# Editing a nanobody against an antibiotic biosynthesis monooxygenase

A methionine projects from a helix of the Litoreibacter antibiotic biosynthesis monooxygenase, at a site of hydrophobic residues interspersed with charged ones.

Target: MTTHTSDGQVAEIVTFRLKDGVSDTDYLALTHPSHAFVSYARGFVTRRLSKGADGTWTDYTIWQSLDDAKAAQADFMAQDFAPAMVGAIDGDTMRMEHQQVLWAPG

Starting nanobody: QVQLVESGGGLVQPGGSLRLSCAASRSLSDVFFMGWYRQAPGKERESVASHLIGADEVYADSVKGRFTISRDNAKNTVYLQMNSLKPEDTAVYYCTTIYKDSTTQSWGQGTQVTVSS

The predicted pose of the binder on its target:
């Protein structure tokens, strides 16, 4: 029996392709400073970065609330590492959405 | 290179309003990210209001309901409307953009906002 609840939790789902000339290895290196920043942000639950066979990346984060997710996004953009990380993304392909978490296995 | 020039800062009493402008040297239709950040003496720079294309506008909790980011594409200008100003809003305010064809973020020189009775 799990005791944790997903009530109020949101999934932040960012999908994108990289700009031409940005390798997977280069992008992974650009994301490295974001690991600690995101994990210590208020409301952080978990994060996964994945890439599909079609070249689309997904940066998937669970937050305790939508307000926490939005605050973390704003604080992220103030970080010295953020411009290089965001700038490697093909902006025409970037989509961010927030979805209510309905269950999570314990 | 993109030049960003802020204006509209100044001294204002608590409860007052200011509108900051940020004139960009390049079309805003090519922008991937735009925002307003601020830095008070002795504090880290913080995001105030921003818009990443494909996402909703985001505001710091301390300014929600009081500040509004907007843009005028015809004038290549980003705005920050600041209402109900508080002494805690005192800071240098910076405009910033990332363009779709660039991996670098551009920043303005900043404009001082001082809220004092």
């Amino acid at each position: 029996m799990t005791t944790h609840t997903s009530d109020g939790q949101v999934a932040e789902i960012v999908t994108f392709r990289l700009k031409d000339g940005v390798s997977d290895t280069d992008y992974l290196a650009l994301t490295h400073p974001s690991h600690a920043f995101v994990s210590y942000a208020r409301g952080f639950v978990t994060r996964r970065l994945s890439k599909g066979a079609d070249g689309t990346w997904t940066d998937y984060t669970i937050w305790q609330s939508l307000d926490d997710a939005k605050a973390a996004q704003a604080d992220f953009m103030a970080q010295d590492f953020a411009p290089a990380m965001v700038g490697a993304i093909d902006g025409d392909t970037m989509r961010m959405e927030h979805q209510q978490v309905l269950w999570a296995p314990g | 290179q993109v030049q960003l020039v802020e204006s509209g800062g100044g001294l204002v009493q608590p409860g007052g309003s200011l509108r900051l402008s940020c004139a960009a040297s390049r079309s805003l239709s090519d922008v991937f990210f735009m925002g307003w950040y601020r830095q008070a003496p002795g504090k880290e720079r913080e995001s105030v209001a921003s818009h990443l294309i494909g996402a909703d506008e985001v505001y710091a909790d301390s300014v929600k309901g009081r500040f509004t980011i907007s843009r005028d594409n015809a004038k290549n200008t980003v705005y920050l409307q600041m209402n109900s100003l508080k002494p805690e809003d005192t800071a240098v305010y910076y405009c910033t953009t990332i363009y779709k064809d660039s991996t670098t973020q551009s920043w303005g020189q900043g404009t001082q906002v001082t809220v004092s009775s």

All structures and binding outcomes here are computer predictions, not measurements. Numbering runs sequentially along each chain, without an antibody scheme.

That methionine, target M77, initially meets binder F33 and Y37, while binder F32 covers target V86, I89, G91 and M94. Each step edits the parent sequence, the best nanobody so far.

## Step 1: G54->D, I98->T

Problem: What do G54->D in CDR2 and I98->T in CDR3 do?

Solution: They are predicted to impair binding severely. G54 grazes target M94, R95 and M96, and I98 grazes target M77, P83 and V86. The variant cannot be placed reliably, perhaps because polar groups suit these mostly hydrophobic surroundings poorly.

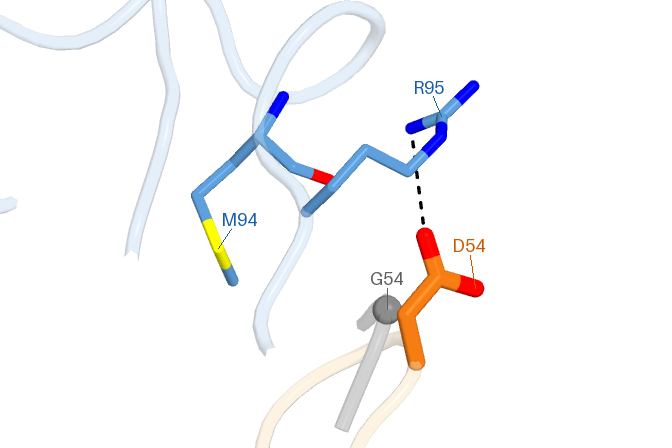
G54->D beside target M94 and R95, with the old side chain gray, the new orange and target residues blue. Dashes in these pictures mark polar contacts in a single prediction; the text follows the consensus of the predictions, so the two can differ.

## Step 2: V58->I, T103->S

Problem: How do V58->I in CDR2 and T103->S in CDR3 fare?

Solution: The variant is predicted to bind more tightly and becomes the parent sequence. The longer I58 keeps target K70 and trades A74 for Q73. Residue 103 exchanges packing against target G87 for a backbone hydrogen bond with A84. Either edit could be responsible.

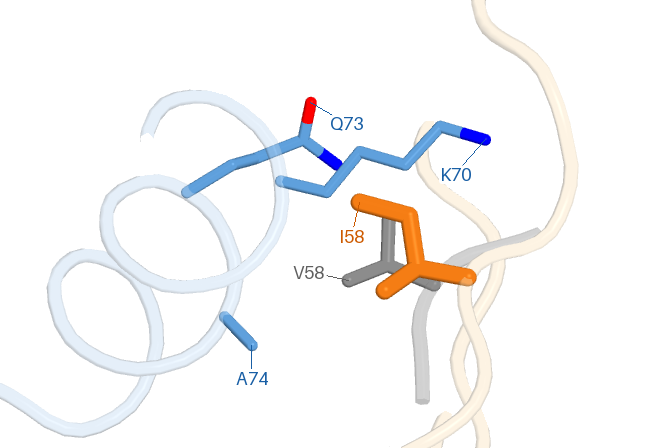
V58->I beside target K70, Q73 and A74.

## Step 3: F32->W, Q105->W

Problem: What follows from F32->W in CDR1 and Q105->W in CDR3?

Solution: Much weaker binding is predicted. F32 covers its hydrophobic patch, while Q105 touches target P83 and hydrogen-bonds to the M77 backbone. With two tryptophans, no convincing complex emerges, suggesting excess bulk.

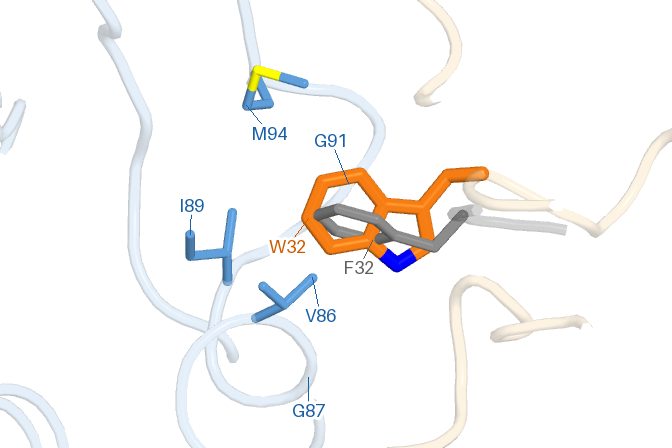
F32->W among target V86, G87, I89, G91 and M94.

## Step 4: V31->L, Q105->S

Problem: How does V31->L in CDR1 fare with Q105->S?

Solution: The pair is expected to enhance affinity and is carried forward. Neither residue at 31 steadily touches the target. The short S105 loses the bond to target M77 and only grazes P83, but binder S103 and W107 gain packing against target A84 and A78, respectively. A smaller residue may let its neighbors settle closer.

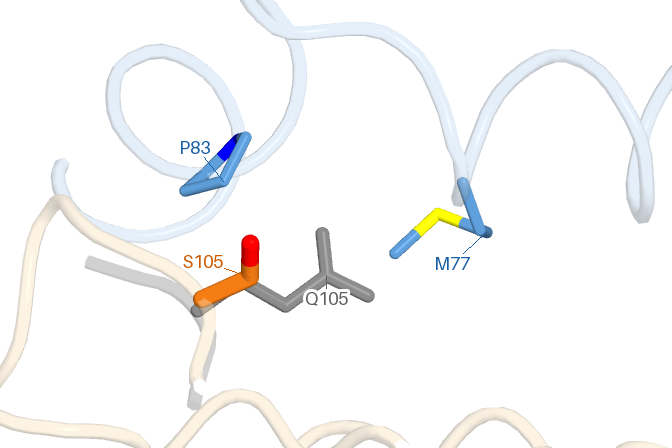
Q105->S beside target M77 and P83.

## Step 5: I58->F, S102->M

Problem: What happens with I58->F and the CDR3 edit S102->M?

Solution: This variant is predicted to bind more weakly. F58 trades target Q73 for A71 and A74. Where S102 only skims the surface, M102 takes over target V86, I89 and G91 from binder F32, and the nanobody shifts. The two side chains seem to compete for one patch.

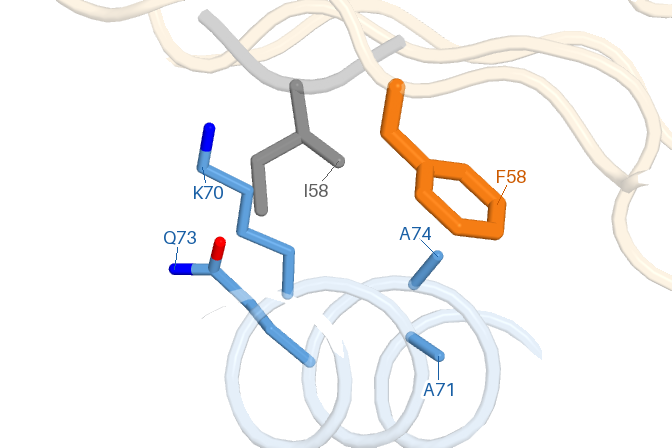
I58->F beside target K70, A71, Q73 and A74.

## Step 6: I58->Q, K100->N

Problem: How do I58->Q and the CDR3 edit K100->N affect binding?

Solution: They are expected to reduce affinity sharply. Q58 replaces packing against target Q73 with a hydrogen bond. The neutral N100 keeps a backbone hydrogen bond to target K19 but loses the salt bridge with D92, a plausible cost.

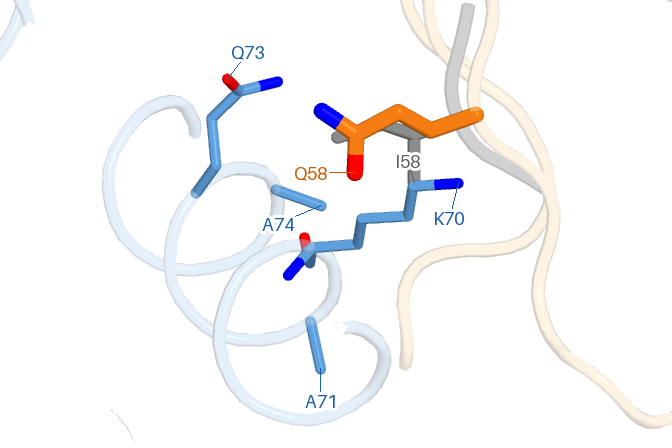
I58->Q beside target K70, A71, Q73 and A74.

## Step 7: D101->A, T104->I

Problem: What do D101->A and T104->I do in CDR3?

Solution: Weaker binding is predicted. Before and after, these positions only brush target K19 and P83, respectively. Backbone hydrogen bonds from binder G54 to target M96 and binder S103 to target A84 disappear, suggesting an indirect effect on loop shape.

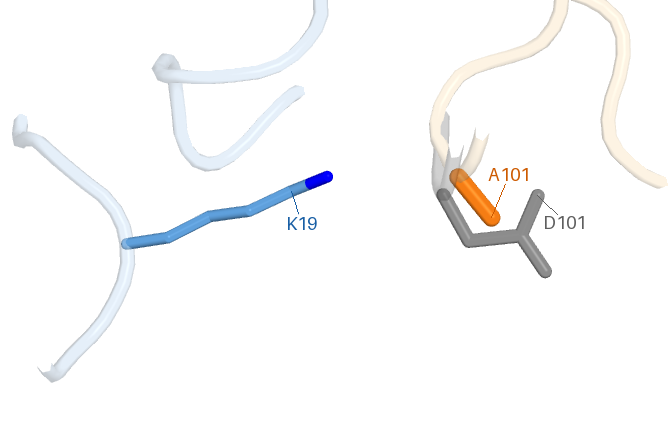
D101->A beside target K19.

## Step 8: F33->H, G54->P

Problem: How does F33->H in CDR1 fare with G54->P?

Solution: Together they are predicted to impair binding. H33 still meets target M77, though with a more polar ring. Proline, which lacks an amide hydrogen and restricts the backbone, loses glycine's bond with target M96. Either change may matter.

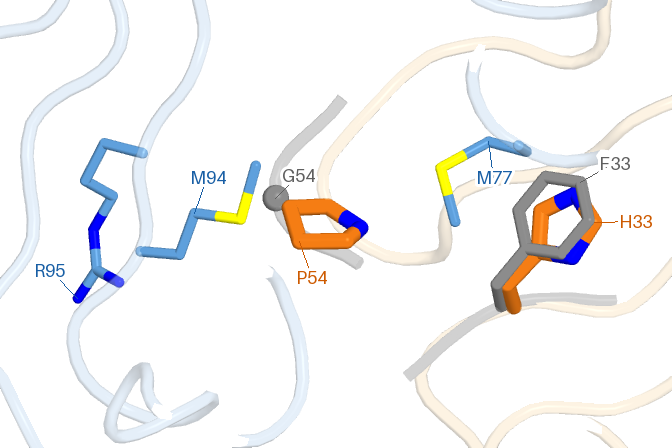
G54->P and F33->H near target M77, M94 and R95.

## Step 9: I53->Y, I58->M

Problem: What comes of I53->Y and I58->M in CDR2?

Solution: They are expected to reduce affinity. Y53 rests more fully against target G91, while M58 trades target Q73 for A74. Binder F32 loses target I89 and binder S103 loses packing against target A84, possibly outweighing the gains.

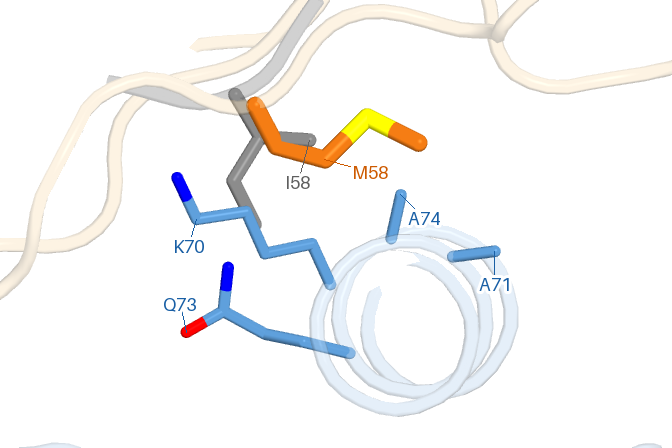
I58->M beside target K70, A71, Q73 and A74.

## Step 10: I58->L, S102->M

Problem: What if I58->L accompanies S102->M?

Solution: The nanobody is predicted to bind far more weakly. L58 keeps target K70 but loses Q73. M102 again displaces binder F32 from target V86, I89 and G91 as the complex shifts. Only residue 58 differs from step 5, so leucine's sparser contacts may explain the larger drop.

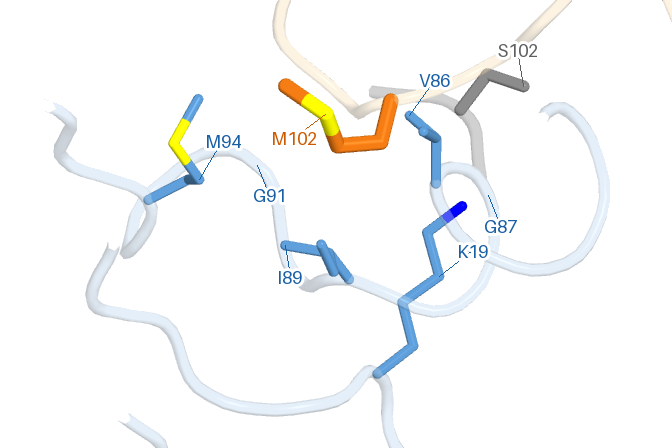
S102->M near target V86, I89, G91 and M94, with the old binder laid onto the new pose.

## Step 11: F33->W, L52->Y

Problem: How do F33->W and the CDR2 edit L52->Y fare?

Solution: They are predicted to impair binding greatly. Both positions retain target M77, and 52 also keeps Q73 and M94. However, binder G54 and A55 lose their hold on target M96, so the larger rings may push CDR2 off that strand.

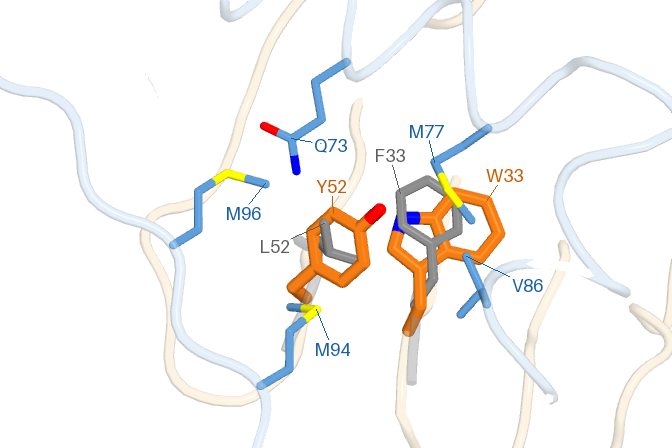
L52->Y and F33->W near target Q73, M77, V86, M94 and M96.

## Step 12: F32->I, I98->G

Problem: What follows from F32->I and I98->G?

Solution: A large reduction in affinity is expected. F32 and I98 both lean on target V86, with I98 also touching P83. The variant finds no dependable placement, plausibly because too much hydrophobic surface is removed.

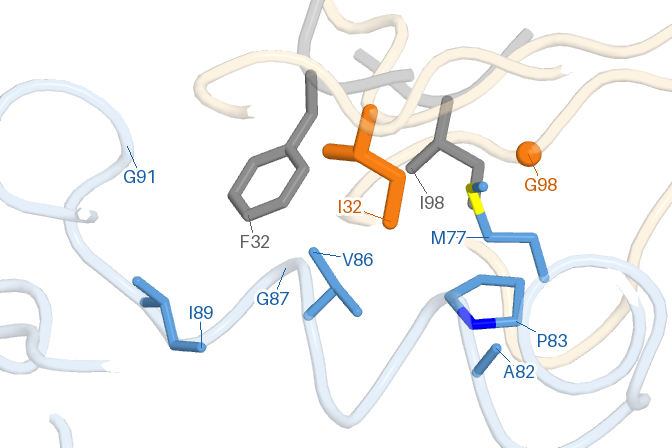
F32->I and I98->G near target M77, P83, V86, I89 and G91.

## Step 13: F32->M, E57->L

Problem: What do F32->M and the CDR2 edit E57->L do?

Solution: They are predicted to improve binding, and both enter the parent sequence. M32 keeps target V86 and G91 but drops I89 and M94, while neither residue at 57 has a steady partner. Binder S47 gains target A74, and binder S105 gains target P83. Flexible methionine may ease the fit, but its effect cannot be separated from leucine's.

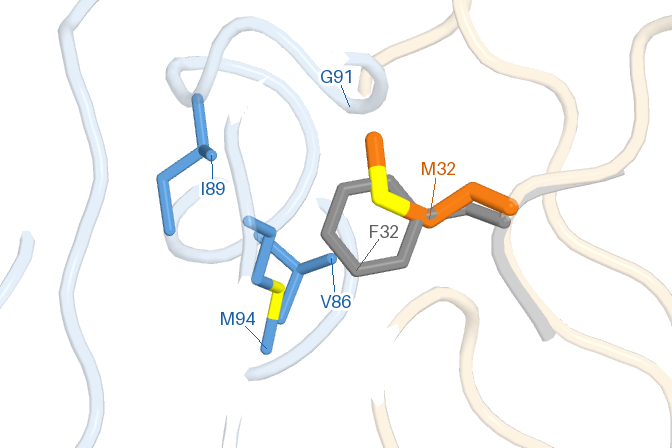
F32->M among target V86, I89, G91 and M94.

## Step 14: G54->A, I58->Y

Problem: How does G54->A fare with I58->Y?

Solution: Predicted binding is about unchanged, so the parent sequence stays. A54 exchanges the backbone bond with target M96 for packing against R95, and Y58 trades target Q73 for A71 and A74. Gains and losses may cancel.

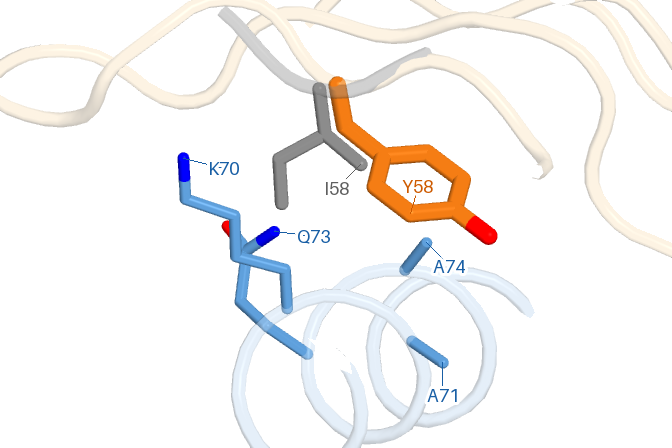
I58->Y beside target K70, A71, Q73 and A74.

## Step 15: F33->I, G54->L

Problem: What happens with F33->I and G54->L?

Solution: Far weaker binding is predicted. In the parent sequence, F33 meets target M77 and G54 bonds with target M96. The variant's placement is too uncertain to read contacts from, though a lost ring or a crowded loop could be responsible.

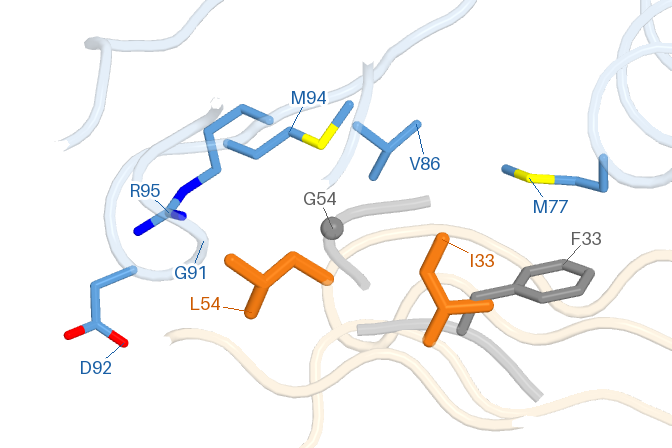
G54->L and F33->I near target M77, V86, M94 and R95.

## Step 16: G54->R, S103->F

Problem: What comes of G54->R and S103->F?

Solution: The pair is expected to reduce affinity. R54 gives up target M96 to hydrogen-bond with the G91 and D92 backbones. F103 keeps its bond with target A84 and adds packing against A84, G87 and A88. These richer contacts do not explain the decline.

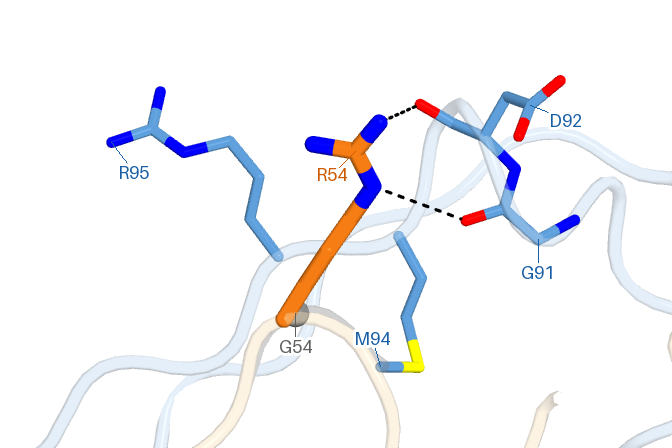
G54->R beside target G91, D92, M94 and R95.

## The design with V31->L, F32->M, E57->L, V58->I, T103->S and Q105->S

The best design comes from step 13 and is predicted to bind far more tightly than the starting nanobody.

Final sequence: QVQLVESGGGLVQPGGSLRLSCAASRSLSDLMFMGWYRQAPGKERESVASHLIGADLIYADSVKGRFTISRDNAKNTVYLQMNSLKPEDTAVYYCTTIYKDSSTSSWGQGTQVTVSS

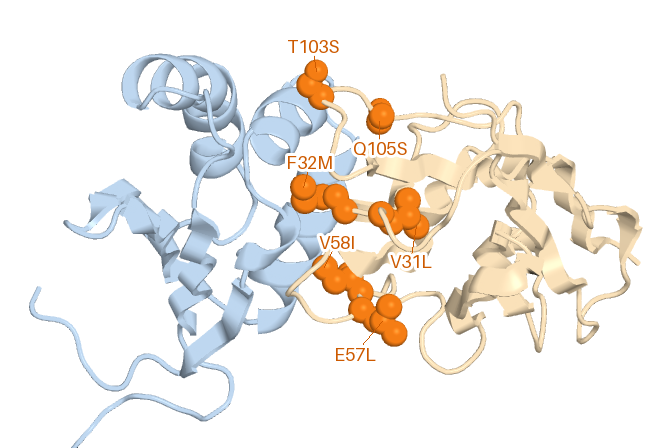
The final complex, with the target pale blue, the binder pale orange and side chains that differ from the start as orange spheres.

## What this target wants

The predictions favor moderately sized hydrophobic side chains: binder M32 against target V86 and G91, binder F33 and L52 around target M77, and binder I98 against target P83. At binder position 58, isoleucine spans target K70 and Q73, although tyrosine is tolerated alongside A54.

They also favor keeping binder K100 paired with target D92, and small residues at binder positions 54, 103 and 105, where G54 and S103 form backbone hydrogen bonds with target M96 and A84.

Because edits come in pairs, individual blame is tentative. Still, the predictions argue against methionine at binder position 102, larger rings at 32, 33 or 52, bulky residues or proline at 54, shrinking I98 and neutralizing K100.